# A nanobody against a DUF721 domain, mutation by mutation

The target was a DUF721 domain-containing protein from Actinomycetota, and the binder was a nanobody of 123 residues.

Target sequence: MSRRAPRPLTAALDSLTAGLAPPGLIAEVQRVWRDAVGAEVARVASPVSERDGTVTVVCESATWAQELELLGPTLAEALNARLRTARVRGLRCRVQR

Starting nanobody: QVQLVESGGGLVQAGGSLRLSCAASGSLSRVVLMGWYRQAPGKERELVAAIASDGGTKYADSVKGRFTISRDNAKNTVYLQMNSLKPEDTAVYYCNFKDIDDGPTSSTLYSYWGKGTPVTVSS

This is the structural model for those sequences.
């Protein structure tokens, strides 16, 4: 767990399975997130899950969630440009509790 | 350096109208979002309206149907038409532009704020 102050417990499971199976889409999105959206956005918003190409992002504030949803197509394009396969269809944003 | 200049604020009676403008100067790469925010004394800054480069819009519930956001991309200018103004609309109004600068390995999103233009709606 050495590299995961902001990471969930699931990162320990990732280390057990490294190199055995291809990473899922959410793991790839998390890997490219900061480069795709920039450091400012990455500090206040984190991708936490994916279903059917829709990435769920948790944001620090309602304002960021509103803005990121409106930027959804732009951010999806930026993510897909950095992924091996372009599988992100959109973003769904929630405010962190 | 990028500077945003708001204009069009002032004092107006309830039921009246104002049109806010915000023009950007300086070098922008790819403006993806333009928005208007407001802050009343003692309150947090809130989103009033935003418009994305693809034309998508979002409005606060309290202004929906009364305010209209629009843009002129050739002039890097965003407008807010404020109709049927209420005393509750009294605040300092700020514009914000979000600009994406694409690098060879990473993109950077920059957020630029205007200095604000006060709007006072009297009874």

The site was almost entirely helical and drew on two stretches of the target, D35 to V41 and T63 to R82. It mixed nonpolar side chains such as V41, L70 and L71 with charged ones such as E67, E69 and R82. Residues are numbered sequentially along each chain, not by an antibody scheme.

All structures and binding outcomes here were predicted by computer, and none was measured. Each mutant was built on, and compared with, the best design up to that point, called the baseline. Mutations were always in the binder.

## 1. S111T

S111, in CDR3, had no steady contact with the target. Its mutation to threonine rendered the binder far less potent in the prediction, and the baseline stayed. No reliable bound arrangement emerged. The added methyl branch may have disturbed the loop, but the contacts offered no explanation.

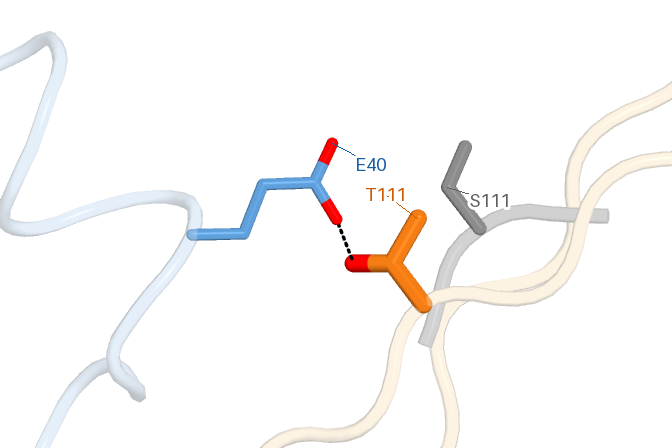
S111T near target E40, with the old side chain in gray, the new one in orange and the target's residues in blue. Dashes in these pictures mark polar contacts in a single prediction; the discussion ignores those that don't recur across predictions.

## 2. L109I

L109, also in CDR3, packed against target V41. The L109I mutant was predicted to gain affinity and became the baseline. Isoleucine touched the same valine and kept the position nonpolar. Its different branching may have fitted better in this setting, though no new contact accounted for the gain.

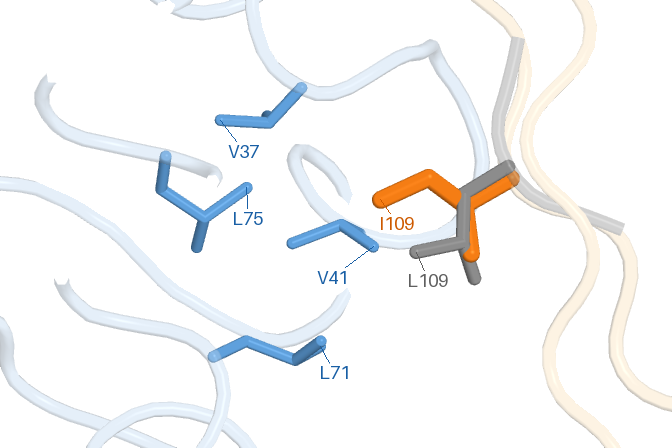
L109I with target V37, V41, L71 and L75.

## 3. N96G

N96, at the base of CDR3, made no consistent target contact. Replacing it with glycine severely impaired predicted binding, and the mutation was dropped. The model could no longer place the binder with confidence. Glycine removes a side chain and frees the backbone, so N96 may have been supporting the loop.

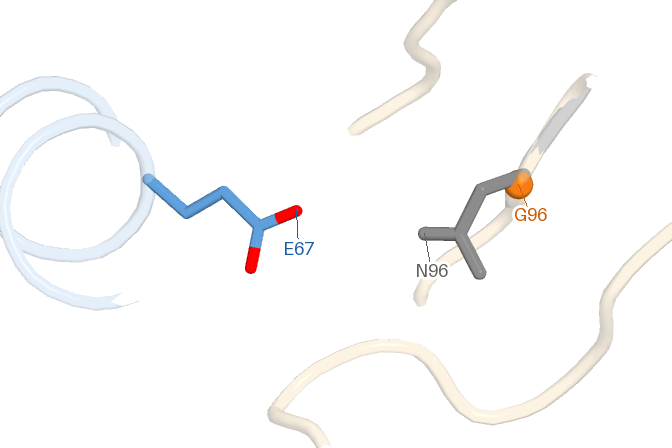
N96G, laid onto the earlier design's pose, with target E67.

## 4. L33K and A52Y

L33 in CDR1 lay against target E67, L70 and L71, while A52 in CDR2 touched target L70. With L33K and A52Y in place, the baseline was expected to remain much the better binder. The mutant had no dependable docked position. A charge beside the target's leucines or a large ring in place of alanine could each have been responsible.

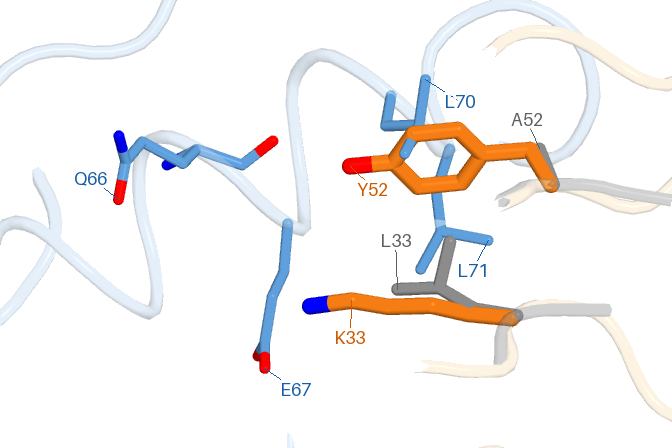
L33K and A52Y, laid onto the earlier design's pose, with target Q66, E67, L70 and L71.

## 5. V32Y

V32 in CDR1 rested on target L71. Tyrosine here left the binder far less potent by prediction, and valine was retained. No convincing complex was found, perhaps because the aromatic ring needed more room than this position allowed.

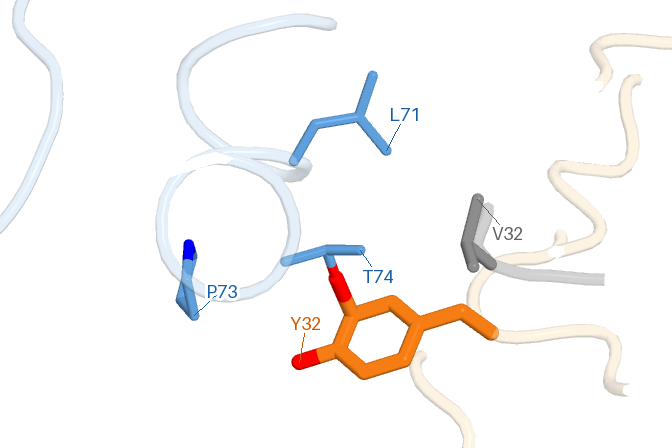
V32Y with target L71, P73 and T74.

## 6. G56R

G56 in CDR2 only grazed target L70. The G56R mutant gained predicted affinity and took over as the baseline.

The arginine hydrogen-bonded to the backbone of target E69 and L70 and packed on L70 and P73. Proline cannot donate a helical hydrogen bond, which tends to leave a preceding carbonyl free, and arginine probably benefited from being long enough to reach this spot. Elsewhere, binder R30 formed a salt bridge with target E77, while binder I109 lost its packing on target V41.

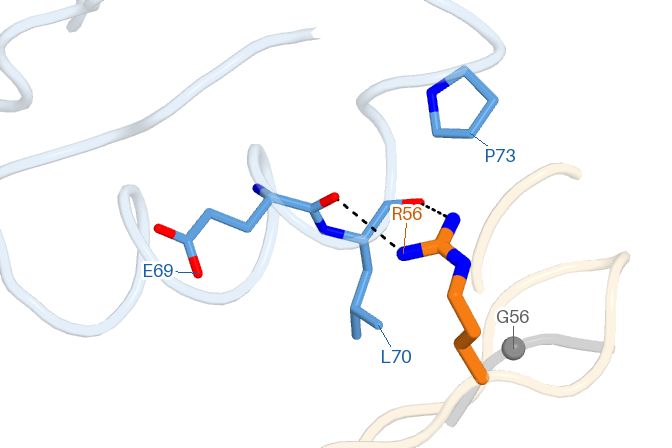
G56R with target E69, L70 and P73.

## 7. D54Y and R56Y

In CDR2, D54 brushed target P73, and R56 held the target backbone at E69 and L70. Mutating both to tyrosine impaired modelled binding, so the baseline stood.

Y54 packed on target P73 and hydrogen-bonded to the L70 backbone, and binder S107 gained a backbone bond with target G38. Y56, however, kept only the packing on L70. Binder A52 left that leucine, and the salt bridges from binder R30 and K58 to target E77 and E69 disappeared. The losses apparently outweighed the gains, though neither mutation could be blamed alone.

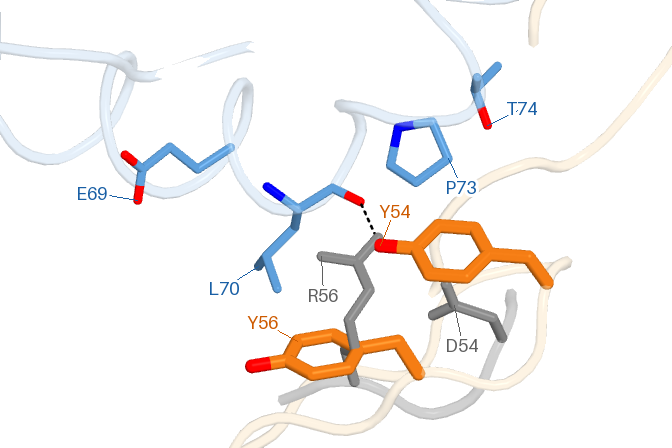
D54Y and R56Y with target E69, L70, P73 and T74.

## 8. I100F

I100 in CDR3 packed against target T74. With phenylalanine in its place, the baseline was predicted to be outperformed, and I100F was carried forward.

The ring covered both T74 and A78, one turn apart on the target helix. Alanine's small side chain plausibly left room for a broad, flat partner. Binder D102 also gained a salt bridge with target R82, and binder framework residue Y37 settled against target E67.

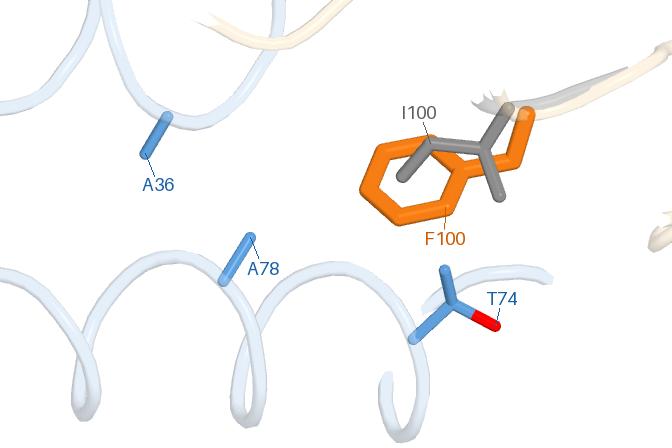
I100F with target A36, T74 and A78.

## 9. T105H

T105 in CDR3 made only glancing contact with target D35 and R82. Histidine rendered the binder neither more nor less potent in the model and was not adopted. It stayed just as loosely engaged, suggesting a peripheral position. Binder Y37 lost its packing on target E67 at no evident cost.

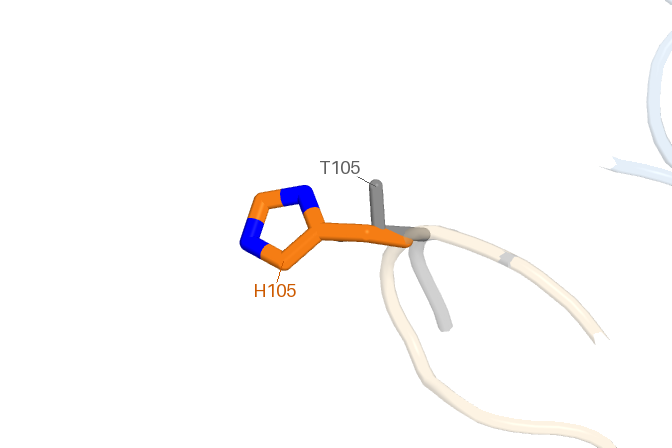
T105H, with no target residue close enough to be drawn.

## 10. V32I

V32 by now touched target T74 as well as L71. The V32I mutant was expected to keep roughly the baseline's affinity, and valine remained. Isoleucine met the same two residues, while the packing of binder Y37 on target E67 again lapsed. The position seemed to accept one extra carbon, though not the bulk of tyrosine.

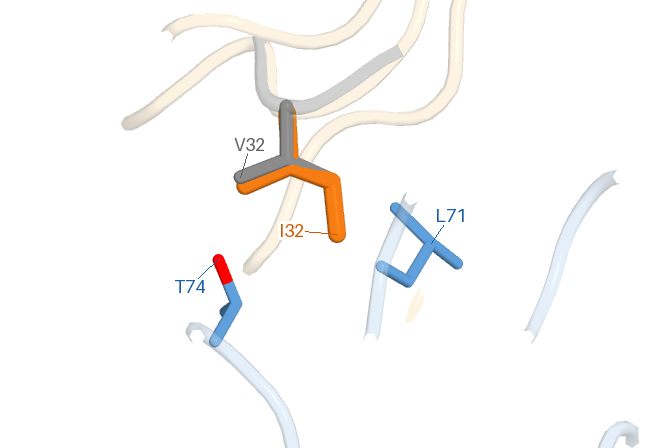
V32I with target L71 and T74.

## 11. I109K

I109 sat in light contact with target V37, E40, V41, L71 and L75. Lysine here sharply impaired predicted binding and was discarded.

K109 hydrogen-bonded to the backbone of target A36 and packed on V37 and G38, while binder K98 shifted its packing from target E67 to W64. The surroundings were mostly nonpolar, and one hydrogen bond probably could not repay the cost of bringing a charge into them.

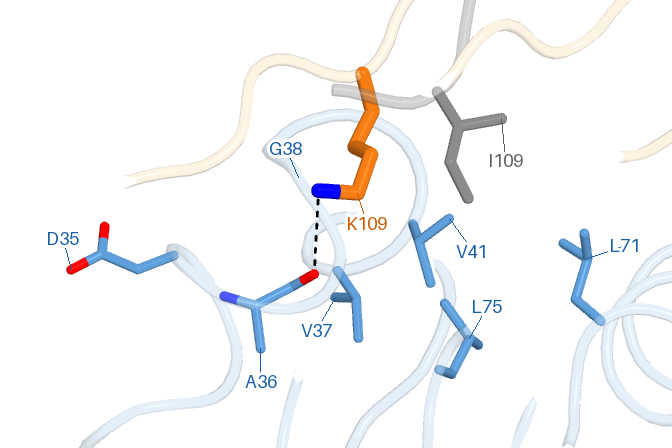
I109K with target D35, A36, V37, G38, V41, L71 and L75.

## 12. S53D and I109L

S53 in CDR2 had no steady target contact, and I109 only skirted the nonpolar patch around target V41. With S53D and I109L together, the mutant was predicted to outperform the baseline, and both were carried forward.

D53 did not engage the target either. L109 packed on target V41 and W64, and binder F100 extended to target L75, although binder A52 left target L70 and binder S107 lost its hydrogen bond to target R82. Better nonpolar packing was a plausible cause, but neither mutation was isolated. Isoleucine had earlier ranked above leucine, so any preference between them may have depended on the rest of the binder.

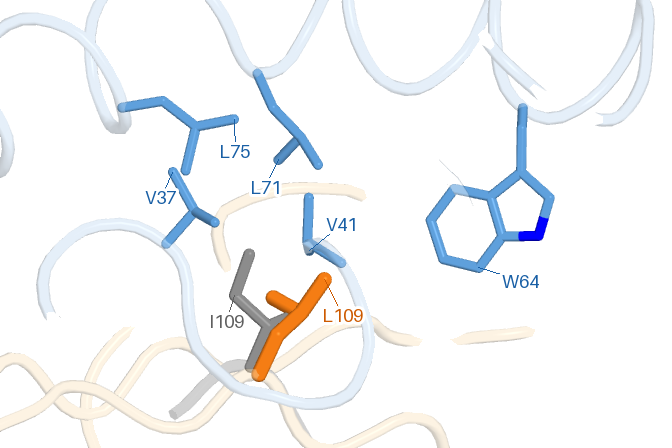
I109L with target V37, V41, W64, L71 and L75.

## 13. K98N and L109P

In CDR3, K98 packed on target E67 and formed a salt bridge with it, while L109 lay against target V41 and W64. K98N with L109P made the binder far less potent by prediction, and the baseline was unchanged. No trustworthy binding mode remained. Asparagine removed a complementary charge, and proline shortened a nonpolar contact while constraining the backbone. Either could have sufficed.

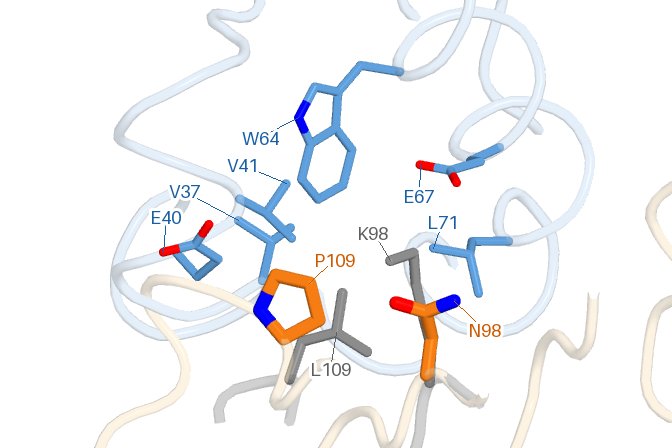
K98N and L109P, laid onto the earlier design's pose, with target V37, E40, V41, W64, E67 and L71.

## 14. S106N

S106 in CDR3 touched target D35. The S106N mutant retained about the same computed affinity and was not taken further. Asparagine kept the contact, suggesting that either small polar residue would serve. Binder A52 regained target L70, while binder L109 lost target W64.

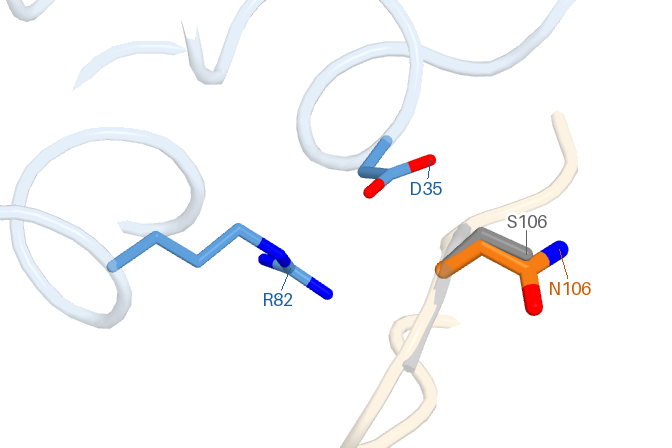
S106N with target D35 and R82.

## 15. F100M

F100 spanned target T74, L75 and A78. Methionine here greatly weakened predicted binding, so phenylalanine stayed.

M100 made only faint contact with target L75, and target R82 lost both its salt bridge with binder D102 and its hydrogen bond to the backbone of binder G103. Since isoleucine had also trailed phenylalanine, nonpolar character alone seemed insufficient. The rigid ring probably covered the helix and positioned the neighboring loop as well.

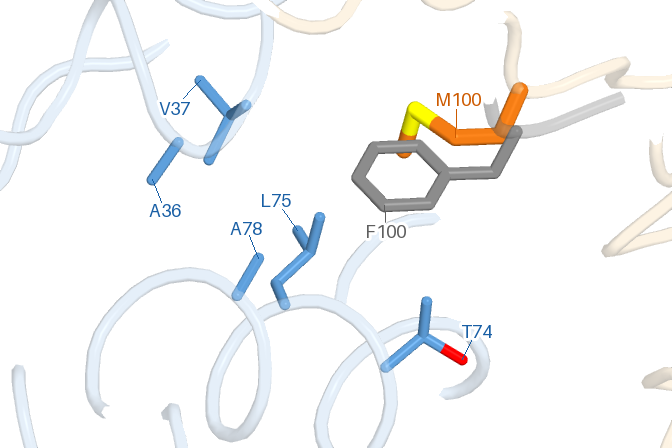
F100M with target A36, V37, T74, L75 and A78.

## 16. A50L and Y59S

In CDR2, A50 scarcely reached target L70, and Y59 had no steady partner on the target. With A50L and Y59S, the baseline was predicted to be matched, and it was kept. L50 packed on target Q66, E67 and L70, while S59 stayed out of contact. Either the extra packing added little or the loss of tyrosine offset it.

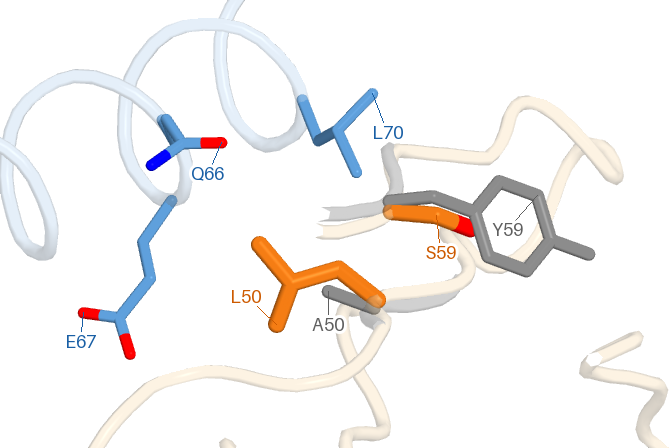
A50L and Y59S with target Q66, E67 and L70.

## 17. R56G

R56 hydrogen-bonded to the backbone of target E69 and L70 and lay against L70 and P73. Returning it to glycine lowered the binder's predicted potency, and arginine was kept. G56 merely brushed target L70, with no other contact changes. This reversal supported the inference that arginine's own contacts had contributed to the earlier gain.

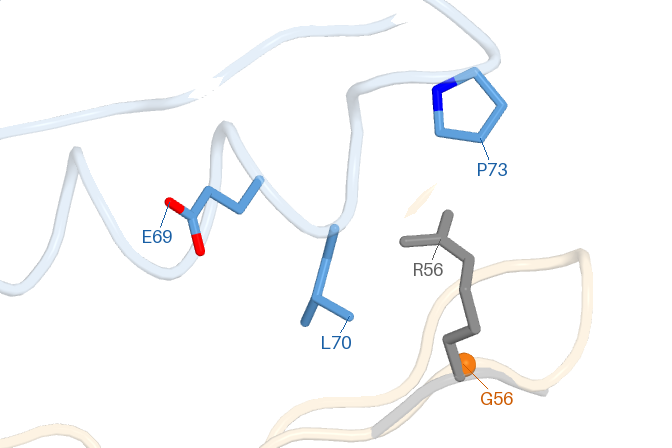
R56G with target E69, L70 and P73.

## 18. L33E and R56Y

L33 packed on target E67, L70 and L71, and R56 engaged target E69, L70 and P73. The mutant carrying L33E and R56Y was expected to lose a great deal of affinity and was set aside.

The binder shifted on the target, each new residue touched only target L70, and binder L109 lost target W64. Glutamate probably sat poorly among leucines and beside acidic E67, while tyrosine did not reproduce arginine's backbone bonds. Their shares of the loss could not be separated.

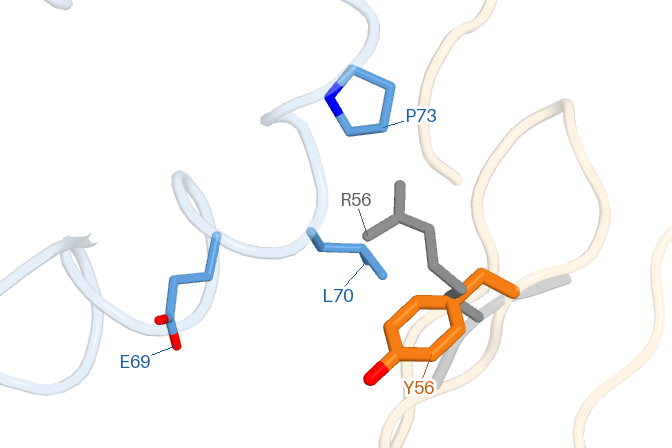
R56Y with target E69, L70 and P73.

## 19. D54L

D54 was in marginal contact with target P73. Leucine here did not appreciably move predicted binding, and the baseline stood. L54 found no steady partner, and binder R56 lost its packing on target P73 and its bond to the L70 backbone. Position 54 seemed to contribute little directly, and R56's remaining contacts may have been enough.

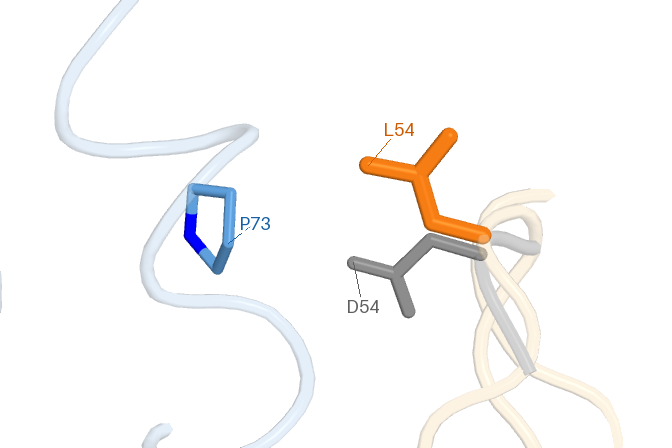
D54L with target P73.

## The best design

The best design was mutant 12, which had a confidently modelled interface and was predicted to bind far better than the starting nanobody. It differed from the start by S53D, G56R and I100F, position 109 having returned to leucine.

Final nanobody: QVQLVESGGGLVQAGGSLRLSCAASGSLSRVVLMGWYRQAPGKERELVAAIADDGRTKYADSVKGRFTISRDNAKNTVYLQMNSLKPEDTAVYYCNFKDFDDGPTSSTLYSYWGKGTPVTVSS

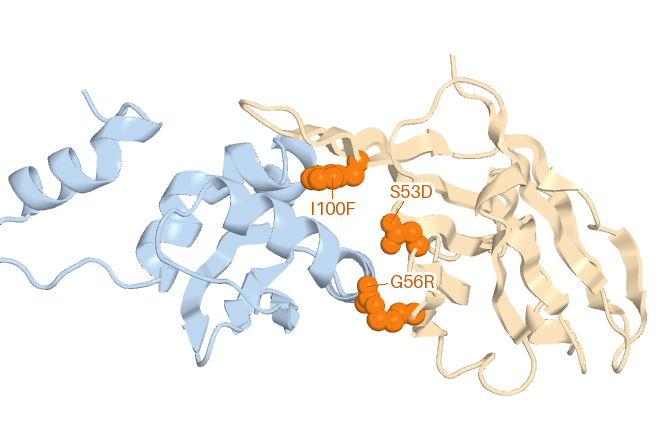
The whole final complex, with the target in pale blue, the binder in pale orange and the side chains that differ from the start as orange spheres.

## What the target wanted from a binder

The predictions favored a nonpolar center with polar contacts around it. Binder L33 lay over target L70 and L71, with valine or isoleucine at position 32 beside it. Phenylalanine was preferred at binder position 100, against target T74, L75 and A78, and leucine or isoleucine at 109, near target V41.

Among the polar contacts, the best supported was arginine at binder position 56, bonding to the target backbone at E69 and L70. Binder R30, K58, K98 and D102 paired with target E77, E69, E67 and R82 respectively, binder Y37 hydrogen-bonded to target E67, and binder S107 held the target backbone at D35 and A36. None of these last six was tested alone. Binder positions 54, 105 and 106 tolerated the single substitutions tried.

The predictions argued against tyrosine at binder position 32, glycine at 56, methionine at 100 and lysine at 109. Charges at 33, tyrosine at 56 and proline at 109 were also suspect, though seen only in double mutants. Finally, the predictions favored leaving binder N96 and S111 alone: neither held a steady target contact, yet N96G and S111T each brought a large computed loss.